The target is a DUF6894 domain-containing protein from the Rhizobium/Agrobacterium group.

Target sequence: MTEFYFNIVTAAGTILDDEGTDLRDLDIAQTQAVKDVRALMSDAILGGRDISGRVVEICDSSGEVLRTVPFMDTFTRES

Starting antibody Fv, numbered sequentially along each chain: VH: EVTLKESGPALVKPTQTLTLTCTFSGFSLDTRGNAVGWIRQPPGKALEWLANIYLKDKKNYNPSLKNRLTISKDTSKNQVVLTMTNMDPVDTATYYCARIESRGLDVWGQGTMVTVSS VL: DIQMTQSPSSLSASVGDRVTITCLASEDVGYSLAWYQQKPGKAPKLLIYAAFLLQSGVPSRFSGSGSGTDYTLTISSLQPEDFATYYCQQSYDYPWTFGGGTKVEIK

Backbone model:
């Protein structure tokens, strides 16, 4: 188990995850991030907002960014 | 305002040990999301990453400089120190320290030129 | 080590031109890619991080795109102050590595 922090980079600044989440590995952390991002975008769409320009940074307890997941990369747009 | 400044000798003789100090302000290494890195640039050449240091004393070194580098921090003084042993004329370069945020080197010091010569 | 290959190594362009600089990574670096501008005698300045995010204070004529192994920095309308050398840098894996640089000269 490793503690991961899911920070959200927005145009106005970075929203820090102060709590952290114990997960088995980085692949699971990325799967969790994708799920959470889709939920955030769903809520934003209901409010008439497009937040797809944001990015999640998956960090370790030292603060090092291990993976960067753009919101736009969590779904497929119809062409 | 975030600033960083490098200090150390301008001239070093071959085989001597170089010690460089990065003194910074406007952020703390006690906070997740902030780190400091060292980068060098030989005259007229490309940038080369040397080392970085994160919270909880997590350190990473360029393996091409095997066992020559040591990075440390003094959080109470807002300082990061880089030591490089067995200096050689090929190590002549401008040495920079920089803040790392979101995997970018987002604020750089002005750099300090270190010449290695007899 | 992940090798970063920039092209072209140098270019000349006129004020107002669209300039495109390419960075090719020897393996997938995802979105862990940054672009820097460096003027003679000065420290580098961060332009783009996360492959496409514009750093605060950087003019909107700069943009980054790409993922995987192929990355592009675009200057939509070249200005006289954009005369500089540009570097890409990957932070996906250690050692962090920079491209060889692209020198942009004004015609």
């Amino acid at each position: 188990m490793t503690e991961f922090y899911f920070n959200i980079v927005t145009a106005a600044g970075t929203i820090l995850d102060d709590e952290g989440t114990d997960l088995r590995d980085l692949d699971i952390a990325q799967t969790q991030a994708v799920k959470d991002v889709r939920a955030l975008m769903s809520d934003a769409i209901l409010g008439g907002r497009d937040i797809s320009g944001r990015v999640v940074e998956i960090c370790d307890s030292s603060g090092e960014v291990l993976r960067t997941v753009p919101f736009m990369d969590t779904f497929t747009r119809e062409s | 305002e975030v600033t960083l400044k490098e200090s150390g000798p301008a001239l070093v003789k071959p085989t001597q040990t170089l010690t460089l100090t990065c003194t910074f302000s406007g952020f703390s290494l006690d906070t997740r999301g902030n780190a400091v890195g060292w980068i060098r640039q030989p005259p007229g050449k490309a940038l080369e990453w040397l080392a970085n240091i994160y919270l909880k004393d997590k350190k990473n070194y360029n393996p091409s400089l095997k066992n020559r580098l040591t990075i440390s921090k003094d959080t109470s003084k807002n300082q990061v120190v880089l030591t490089m042993t067995n200096m050689d004329p090929v190590d002549t370069a401008t040495y920079y320290c920089a803040r790392i945020e979101s995997r970018g080197l987002d604020v750089w010091g002005q750099g300090t030129m270190v010449t290695v010569s007899s | 080590d992940i090798q970063m290959t920039q092209s072209p190594s140098s270019l000349s362009a006129s004020v107002g031109d669209r300039v495109t600089i390419t960075c090719l990574a020897s393996e997938d670096v995802g979105y862990s890619l940054a672009w820097y501008q460096q003027k003679p005698g000065k420290a580098p300045k961060l332009l783009i991080y996360a492959a496409f995010l514009l750093q605060s204070g950087v003019p909107s004529r700069f943009s980054g795109s790409g993922s995987g192994t192929d990355y592009t920095l675009t200057i939509s309308s070249l200005q006289p102050e954009d005369f500089a050398t540009y570097y890409c840098q990957q932070s996906y894996d250690y050692p962090w590595t920079f491209g060889g640089g692209t020198k942009v000269e004004i015609k």

Every structure and outcome here is a computed prediction, and none is a laboratory measurement.

## Round 1: heavy R32L

Heavy Arg32, in CDR-H1, rests against target Tyr5, Ser61 and Gly63 and hydrogen-bonds to the backbone of Asp17. Changing it to leucine is predicted to impair binding severely. No reliable binding pose emerges, perhaps because leucine has neither the reach nor the polar tip this site needs.

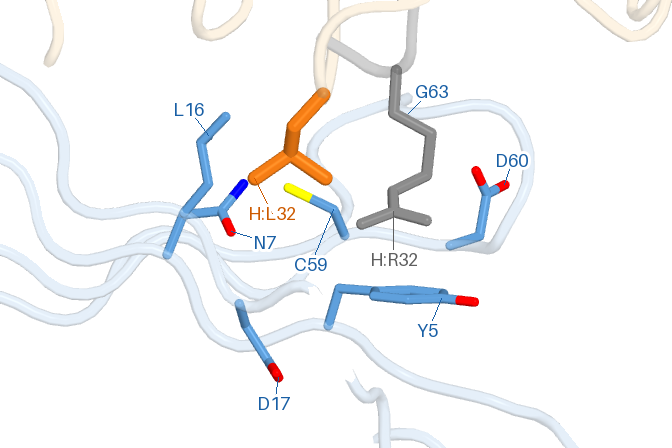
Heavy R32L, overlaid on the earlier pose near target Tyr5, Asp17 and Gly63, with the old side chain gray, the new one orange and target residues blue. The close-ups each come from a single predicted structure, whose polar contacts are dashed; the description keeps to bonds found in a majority of the models.

## Round 2: light S32L

Light Ser32, in CDR-L1, has no consistent contact with the target. Leucine here is predicted to impair binding. It only grazes target Thr14 and Ile15, and the antibody docks differently, suggesting that the added bulk disturbs the fit.

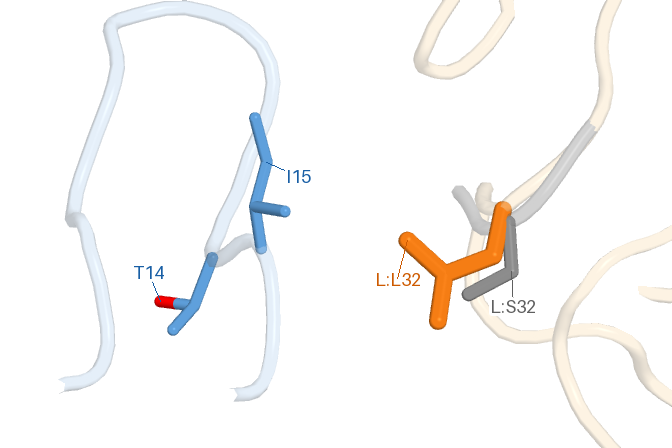
Light S32L near target Thr14 and Ile15, with the old binder overlaid on the new pose.

## Round 3: heavy K58R + S102R

Heavy Lys58, in CDR-H2, forms salt bridges with target Asp60 and Glu64 and touches Ser62. Heavy Ser102, in CDR-H3, hydrogen-bonds to target Glu57. Making both arginine is predicted to impair binding sharply. There is no trustworthy pose to inspect, and neither change can be blamed alone.

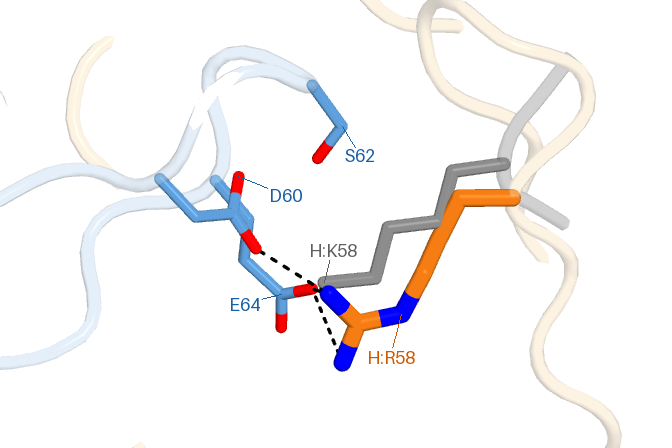
Heavy K58R beside target Asp60, Ser62 and Glu64.

## Round 4: light Y31M + Y94R

Light Tyr31, in CDR-L1, lies against target Thr68, Pro70 and Asp73, while light Tyr94, in CDR-L3, touches and hydrogen-bonds to target Glu64. Together, the changes are predicted to impair binding.

Light Met31 keeps target Pro70 and Asp73, and light Arg94 forms a salt bridge with Glu64. Elsewhere, heavy Asn60 gains a hydrogen bond to target Glu64, light Phe52 reaches target Met72, and heavy Arg32 loses target Ser61. The gains may not repay the loss of two aromatic rings.

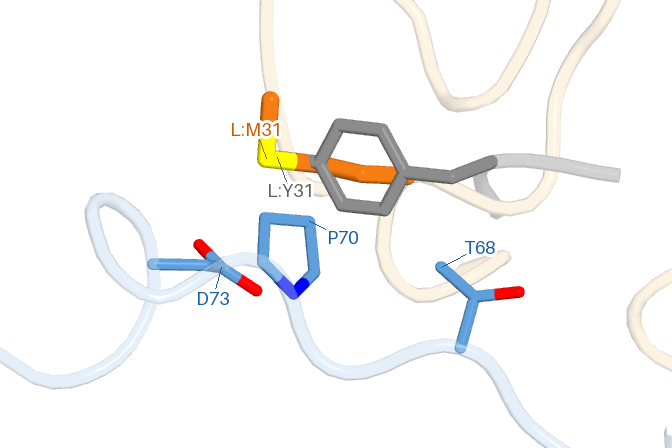
Light Y31M beside target Thr68, Pro70 and Asp73.

## Round 5: heavy Y54W + L55F

In CDR-H2, heavy Tyr54 covers target Gly63 and Glu64, and heavy Leu55 meets target Ser62 through packing and a hydrogen bond between backbones. Enlarging both is predicted to impair binding greatly. The complex becomes uncertain, possibly because this close approach to the target loop leaves little spare room.

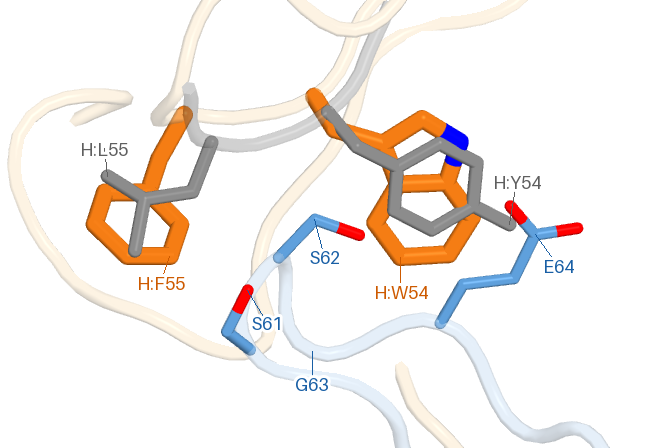
Heavy Y54W + L55F along target Ser61, Ser62, Gly63 and Glu64.

## Round 6: light Y31L

Light Tyr31, the ring against target Thr68, Pro70 and Asp73, now changes alone. Leucine is predicted to impair binding by a wide margin. It retains only Pro70, and new contacts from heavy Tyr54 to target Ser62 and light Tyr49 to target Val9 do not compensate. A short, branched side chain probably cannot span this patch.

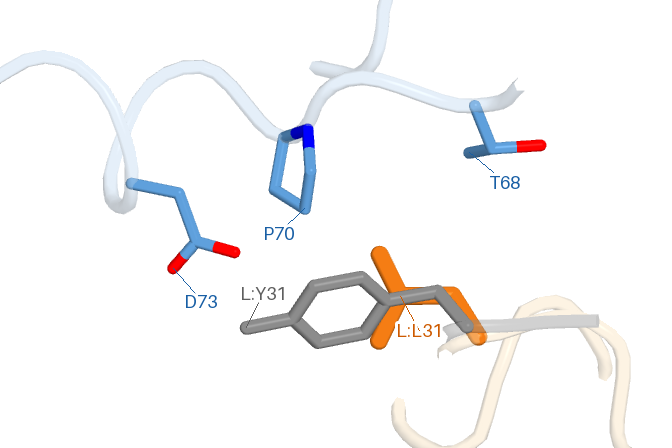
Light Y31L beside target Thr68, Pro70 and Asp73.

## Round 7: heavy R32Y

Tyrosine replaces heavy Arg32, which touches target Tyr5, Ser61, Gly63 and the Asp17 backbone. This change is predicted to improve binding, and the variant displaces the starting design as the incumbent.

Heavy Tyr32 hydrogen-bonds to target Asn7 and the Asp60 backbone, and nestles against Leu16, Ser61, Ser62 and Gly63. Heavy Asn60 also gains a hydrogen bond to target Glu64, while light Tyr31 loses target Thr68. A broad ring with a polar tip seems to supply what leucine could not.

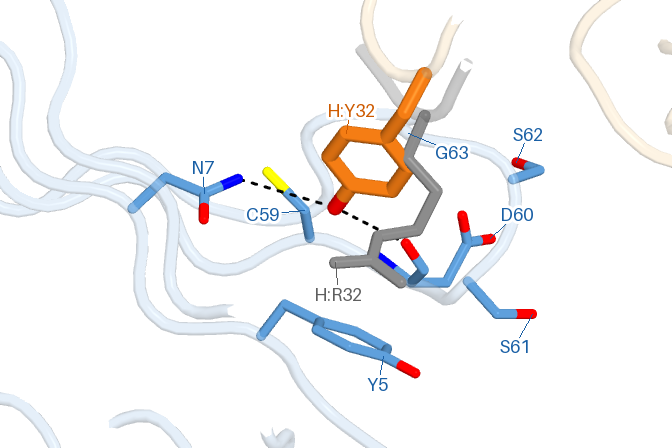
Heavy R32Y among target Tyr5, Asn7, Asp60, Ser61, Ser62 and Gly63.

## Round 8: light G30K

Light Gly30, in CDR-L1, just brushes target Thr68. Lysine in its place is predicted to impair binding badly relative to the new incumbent. No dependable pose remains, so contacts cannot explain the loss.

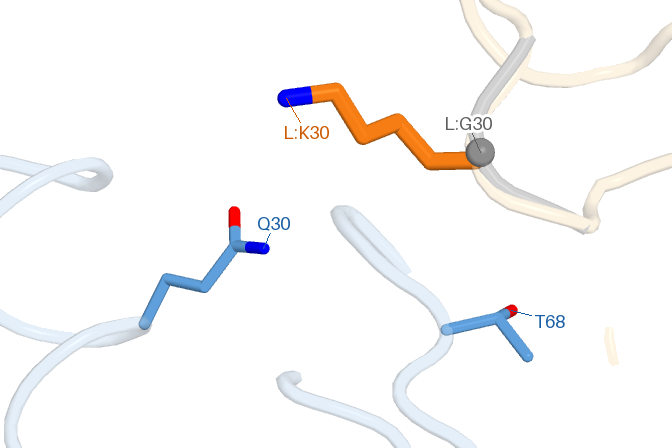
Light G30K, overlaid on the earlier pose near target Gln30 and Thr68.

## Round 9: heavy S102D + light Y92K

Heavy Ser102 hydrogen-bonds to target Glu57, and light Tyr92, in CDR-L3, leans on target Arg67. The pair of changes is predicted to impair binding severely, leaving the docking unresolved. Each would put like charges together, aspartate by Glu57 and lysine by Arg67, so either or both could be responsible.

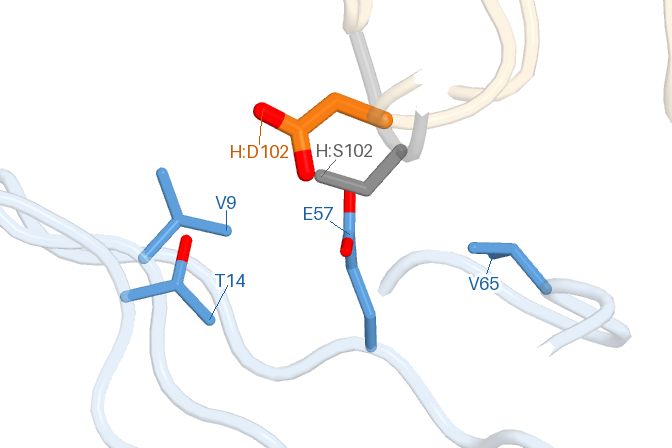
Heavy S102D, overlaid on the earlier pose near target Val9, Thr14, Glu57 and Val65.

## Round 10: heavy S102N

Heavy Ser102, the partner of target Glu57, becomes asparagine. This is predicted to impair binding greatly, and no convincing complex forms. Asparagine is neutral and can hydrogen-bond, so polarity alone appears insufficient here.

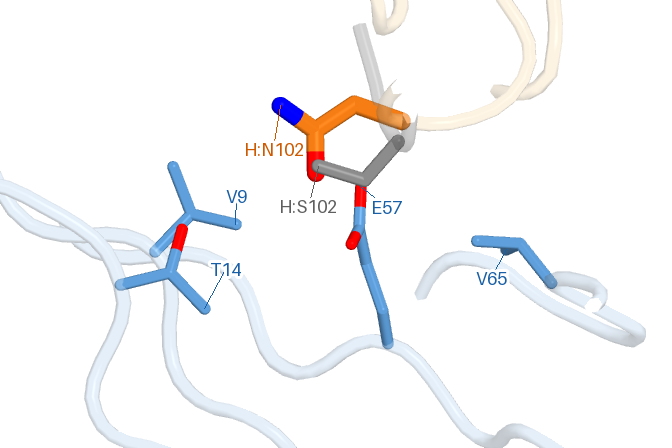
Heavy S102N, overlaid on the earlier pose near target Val9, Thr14, Glu57 and Val65.

## Round 11: heavy Y32F + Y54G

Heavy Tyr32 hydrogen-bonds to target Asn7 and the Asp60 backbone, and heavy Tyr54 covers target Gly63 and Glu64. Trimming both is predicted to impair binding sharply.

Heavy Phe32 touches only target Cys59 and Gly63, and heavy Gly54 makes no lasting contact. Heavy Lys56 loses its hydrogen bond to target Ser61, though light Tyr31 regains target Thr68. The missing hydroxyl and the missing ring are both plausible causes.

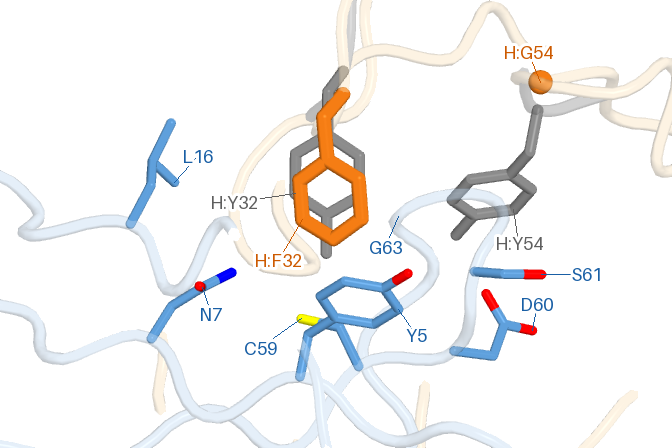
Heavy Y32F + Y54G, with target Asn7, Cys59, Asp60 and Gly63.

## Round 12: heavy Y32T + light D93Y

Heavy Tyr32 spans target Asn7, Leu16 and the loop from Asp60 to Gly63, whereas light Asp93, in CDR-L3, has no regular partner. These changes are predicted to impair binding heavily, with no credible pose. Threonine is probably too short to replace tyrosine, although the light-chain change may contribute.

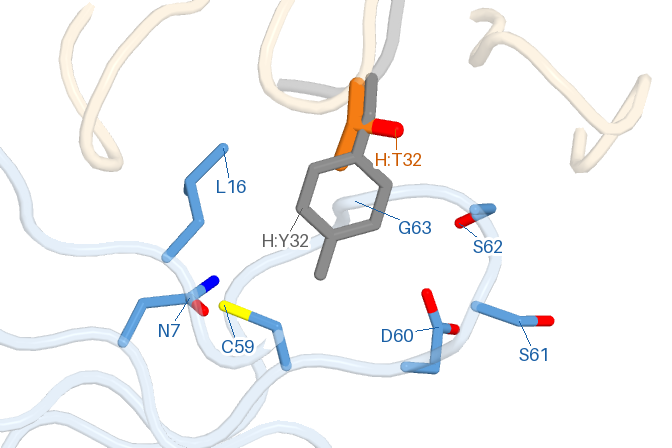
Heavy Y32T, overlaid on the earlier pose near target Asn7, Leu16, Asp60 and Gly63.

## Round 13: heavy R103A + light G30K

In the starting design, heavy Arg103 in CDR-H3 forms a salt bridge with target Glu64 and contacts Val65, but in the incumbent it has no stable contact. Light Gly30 skims target Thr68. The combination is predicted to improve binding, and both changes enter the incumbent.

Heavy Ala103 sits against target Val65, while light Lys30 lies near target Arg67, a seemingly unfavorable pairing of positive charges. Since G30K alone fared so poorly in round 8, the gain appears to depend on R103A. Shedding a long, idle side chain may let the loop settle, but alanine is never tested alone.

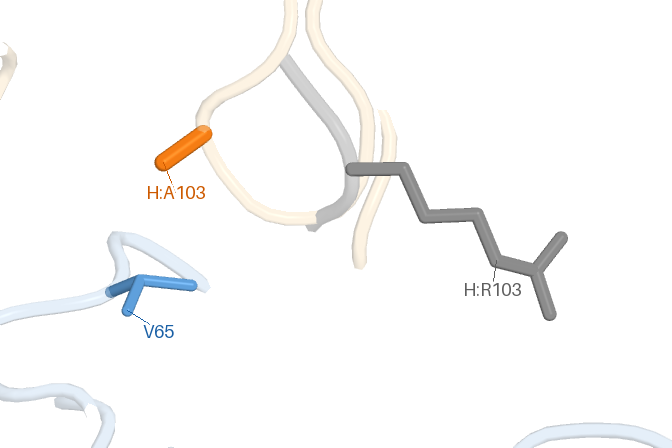
Heavy R103A beside target Val65, with the old binder overlaid on the new pose.

## Round 14: heavy S102R

Heavy Ser102 still hydrogen-bonds to target Glu57. With arginine there, predicted binding is about the same, and the incumbent stays. Arginine makes only glancing contact with target Val9, Thr14, Glu57 and Val65, so its complementary charge apparently adds little without a well-placed salt bridge.

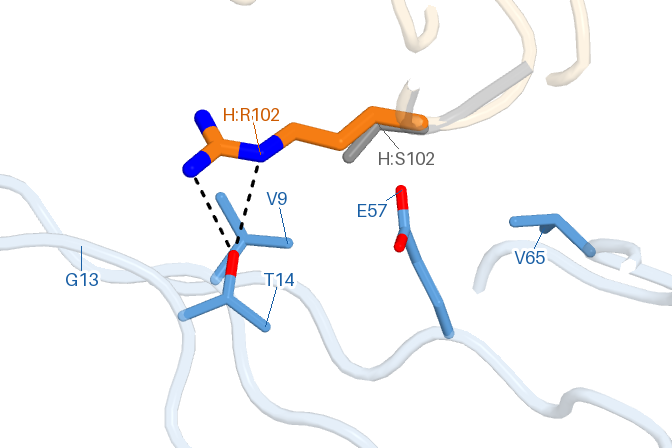
Heavy S102R among target Val9, Thr14, Glu57 and Val65.

## Round 15: heavy S102H

Histidine now replaces heavy Ser102 opposite target Glu57. The change is predicted to improve binding and is kept. Heavy His102 fits against target Val9, Thr14 and Glu57 and hydrogen-bonds to the latter two. Its compact, rigid ring may position polar atoms on these strands better than asparagine or arginine can.

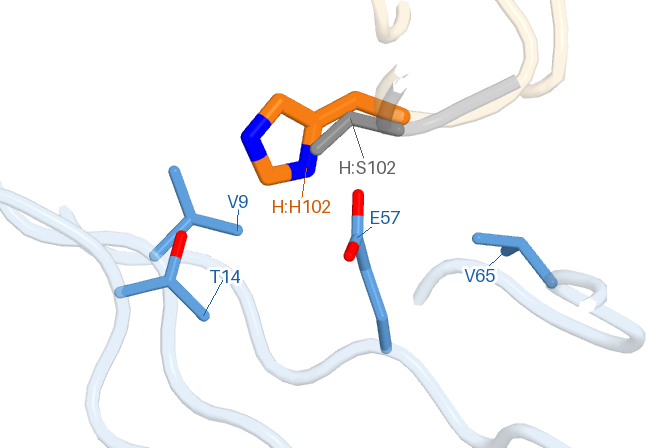
Heavy S102H among target Val9, Thr14, Glu57 and Val65.

## The resulting design

The best design carries heavy R32Y + S102H + R103A and light G30K, which together are predicted to improve binding greatly over the start, with a confidently modelled interface.

Final sequence: VH: EVTLKESGPALVKPTQTLTLTCTFSGFSLDTYGNAVGWIRQPPGKALEWLANIYLKDKKNYNPSLKNRLTISKDTSKNQVVLTMTNMDPVDTATYYCARIEHAGLDVWGQGTMVTVSS VL: DIQMTQSPSSLSASVGDRVTITCLASEDVKYSLAWYQQKPGKAPKLLIYAAFLLQSGVPSRFSGSGSGTDYTLTISSLQPEDFATYYCQQSYDYPWTFGGGTKVEIK

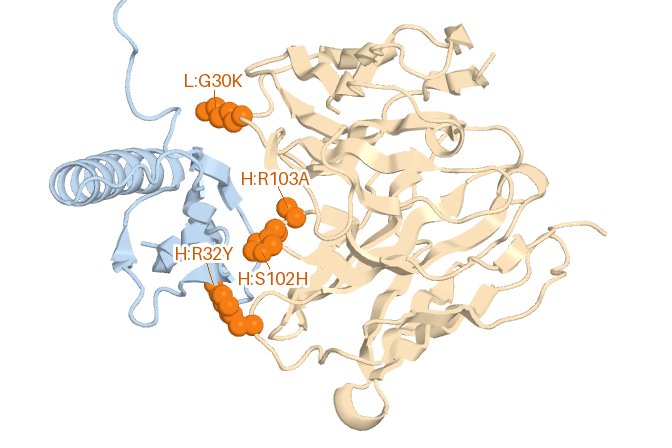
The whole final complex, with the target pale blue, the binder pale orange and side chains that differ from the start as orange spheres.

## What this target wants

The predictions favor a binder that surrounds the target loop from Asp60 to Val65. Heavy position 32 does best with tyrosine, which offers both packing and hydrogen bonds. Heavy Tyr54, Leu55 and Lys56 line the loop, heavy Lys58 pairs with its acidic residues, and heavy Asn60 and light Tyr94 hydrogen-bond to target Glu64.

In CDR-H3, the favored arrangement is a polar ring at heavy 102, facing target Thr14 and Glu57, and a small side chain at heavy 103 against target Val65, at least alongside light Lys30. The light chain adds aromatic and hydrophobic cover: Tyr31 on target Pro70 and Asp73, Phe52 and Leu53 on target Val55, and Tyr92 on target Arg67.

The predictions disfavor leucine at heavy 32, light 31 or light 32, asparagine at heavy 102, and light Lys30 while heavy Arg103 remains. With less certainty, because the changes came in pairs, they also argue against enlarging or stripping the side chains at the tip of CDR-H2, replacing the CDR-L3 tyrosines with basic residues, and placing an acid opposite target Glu57.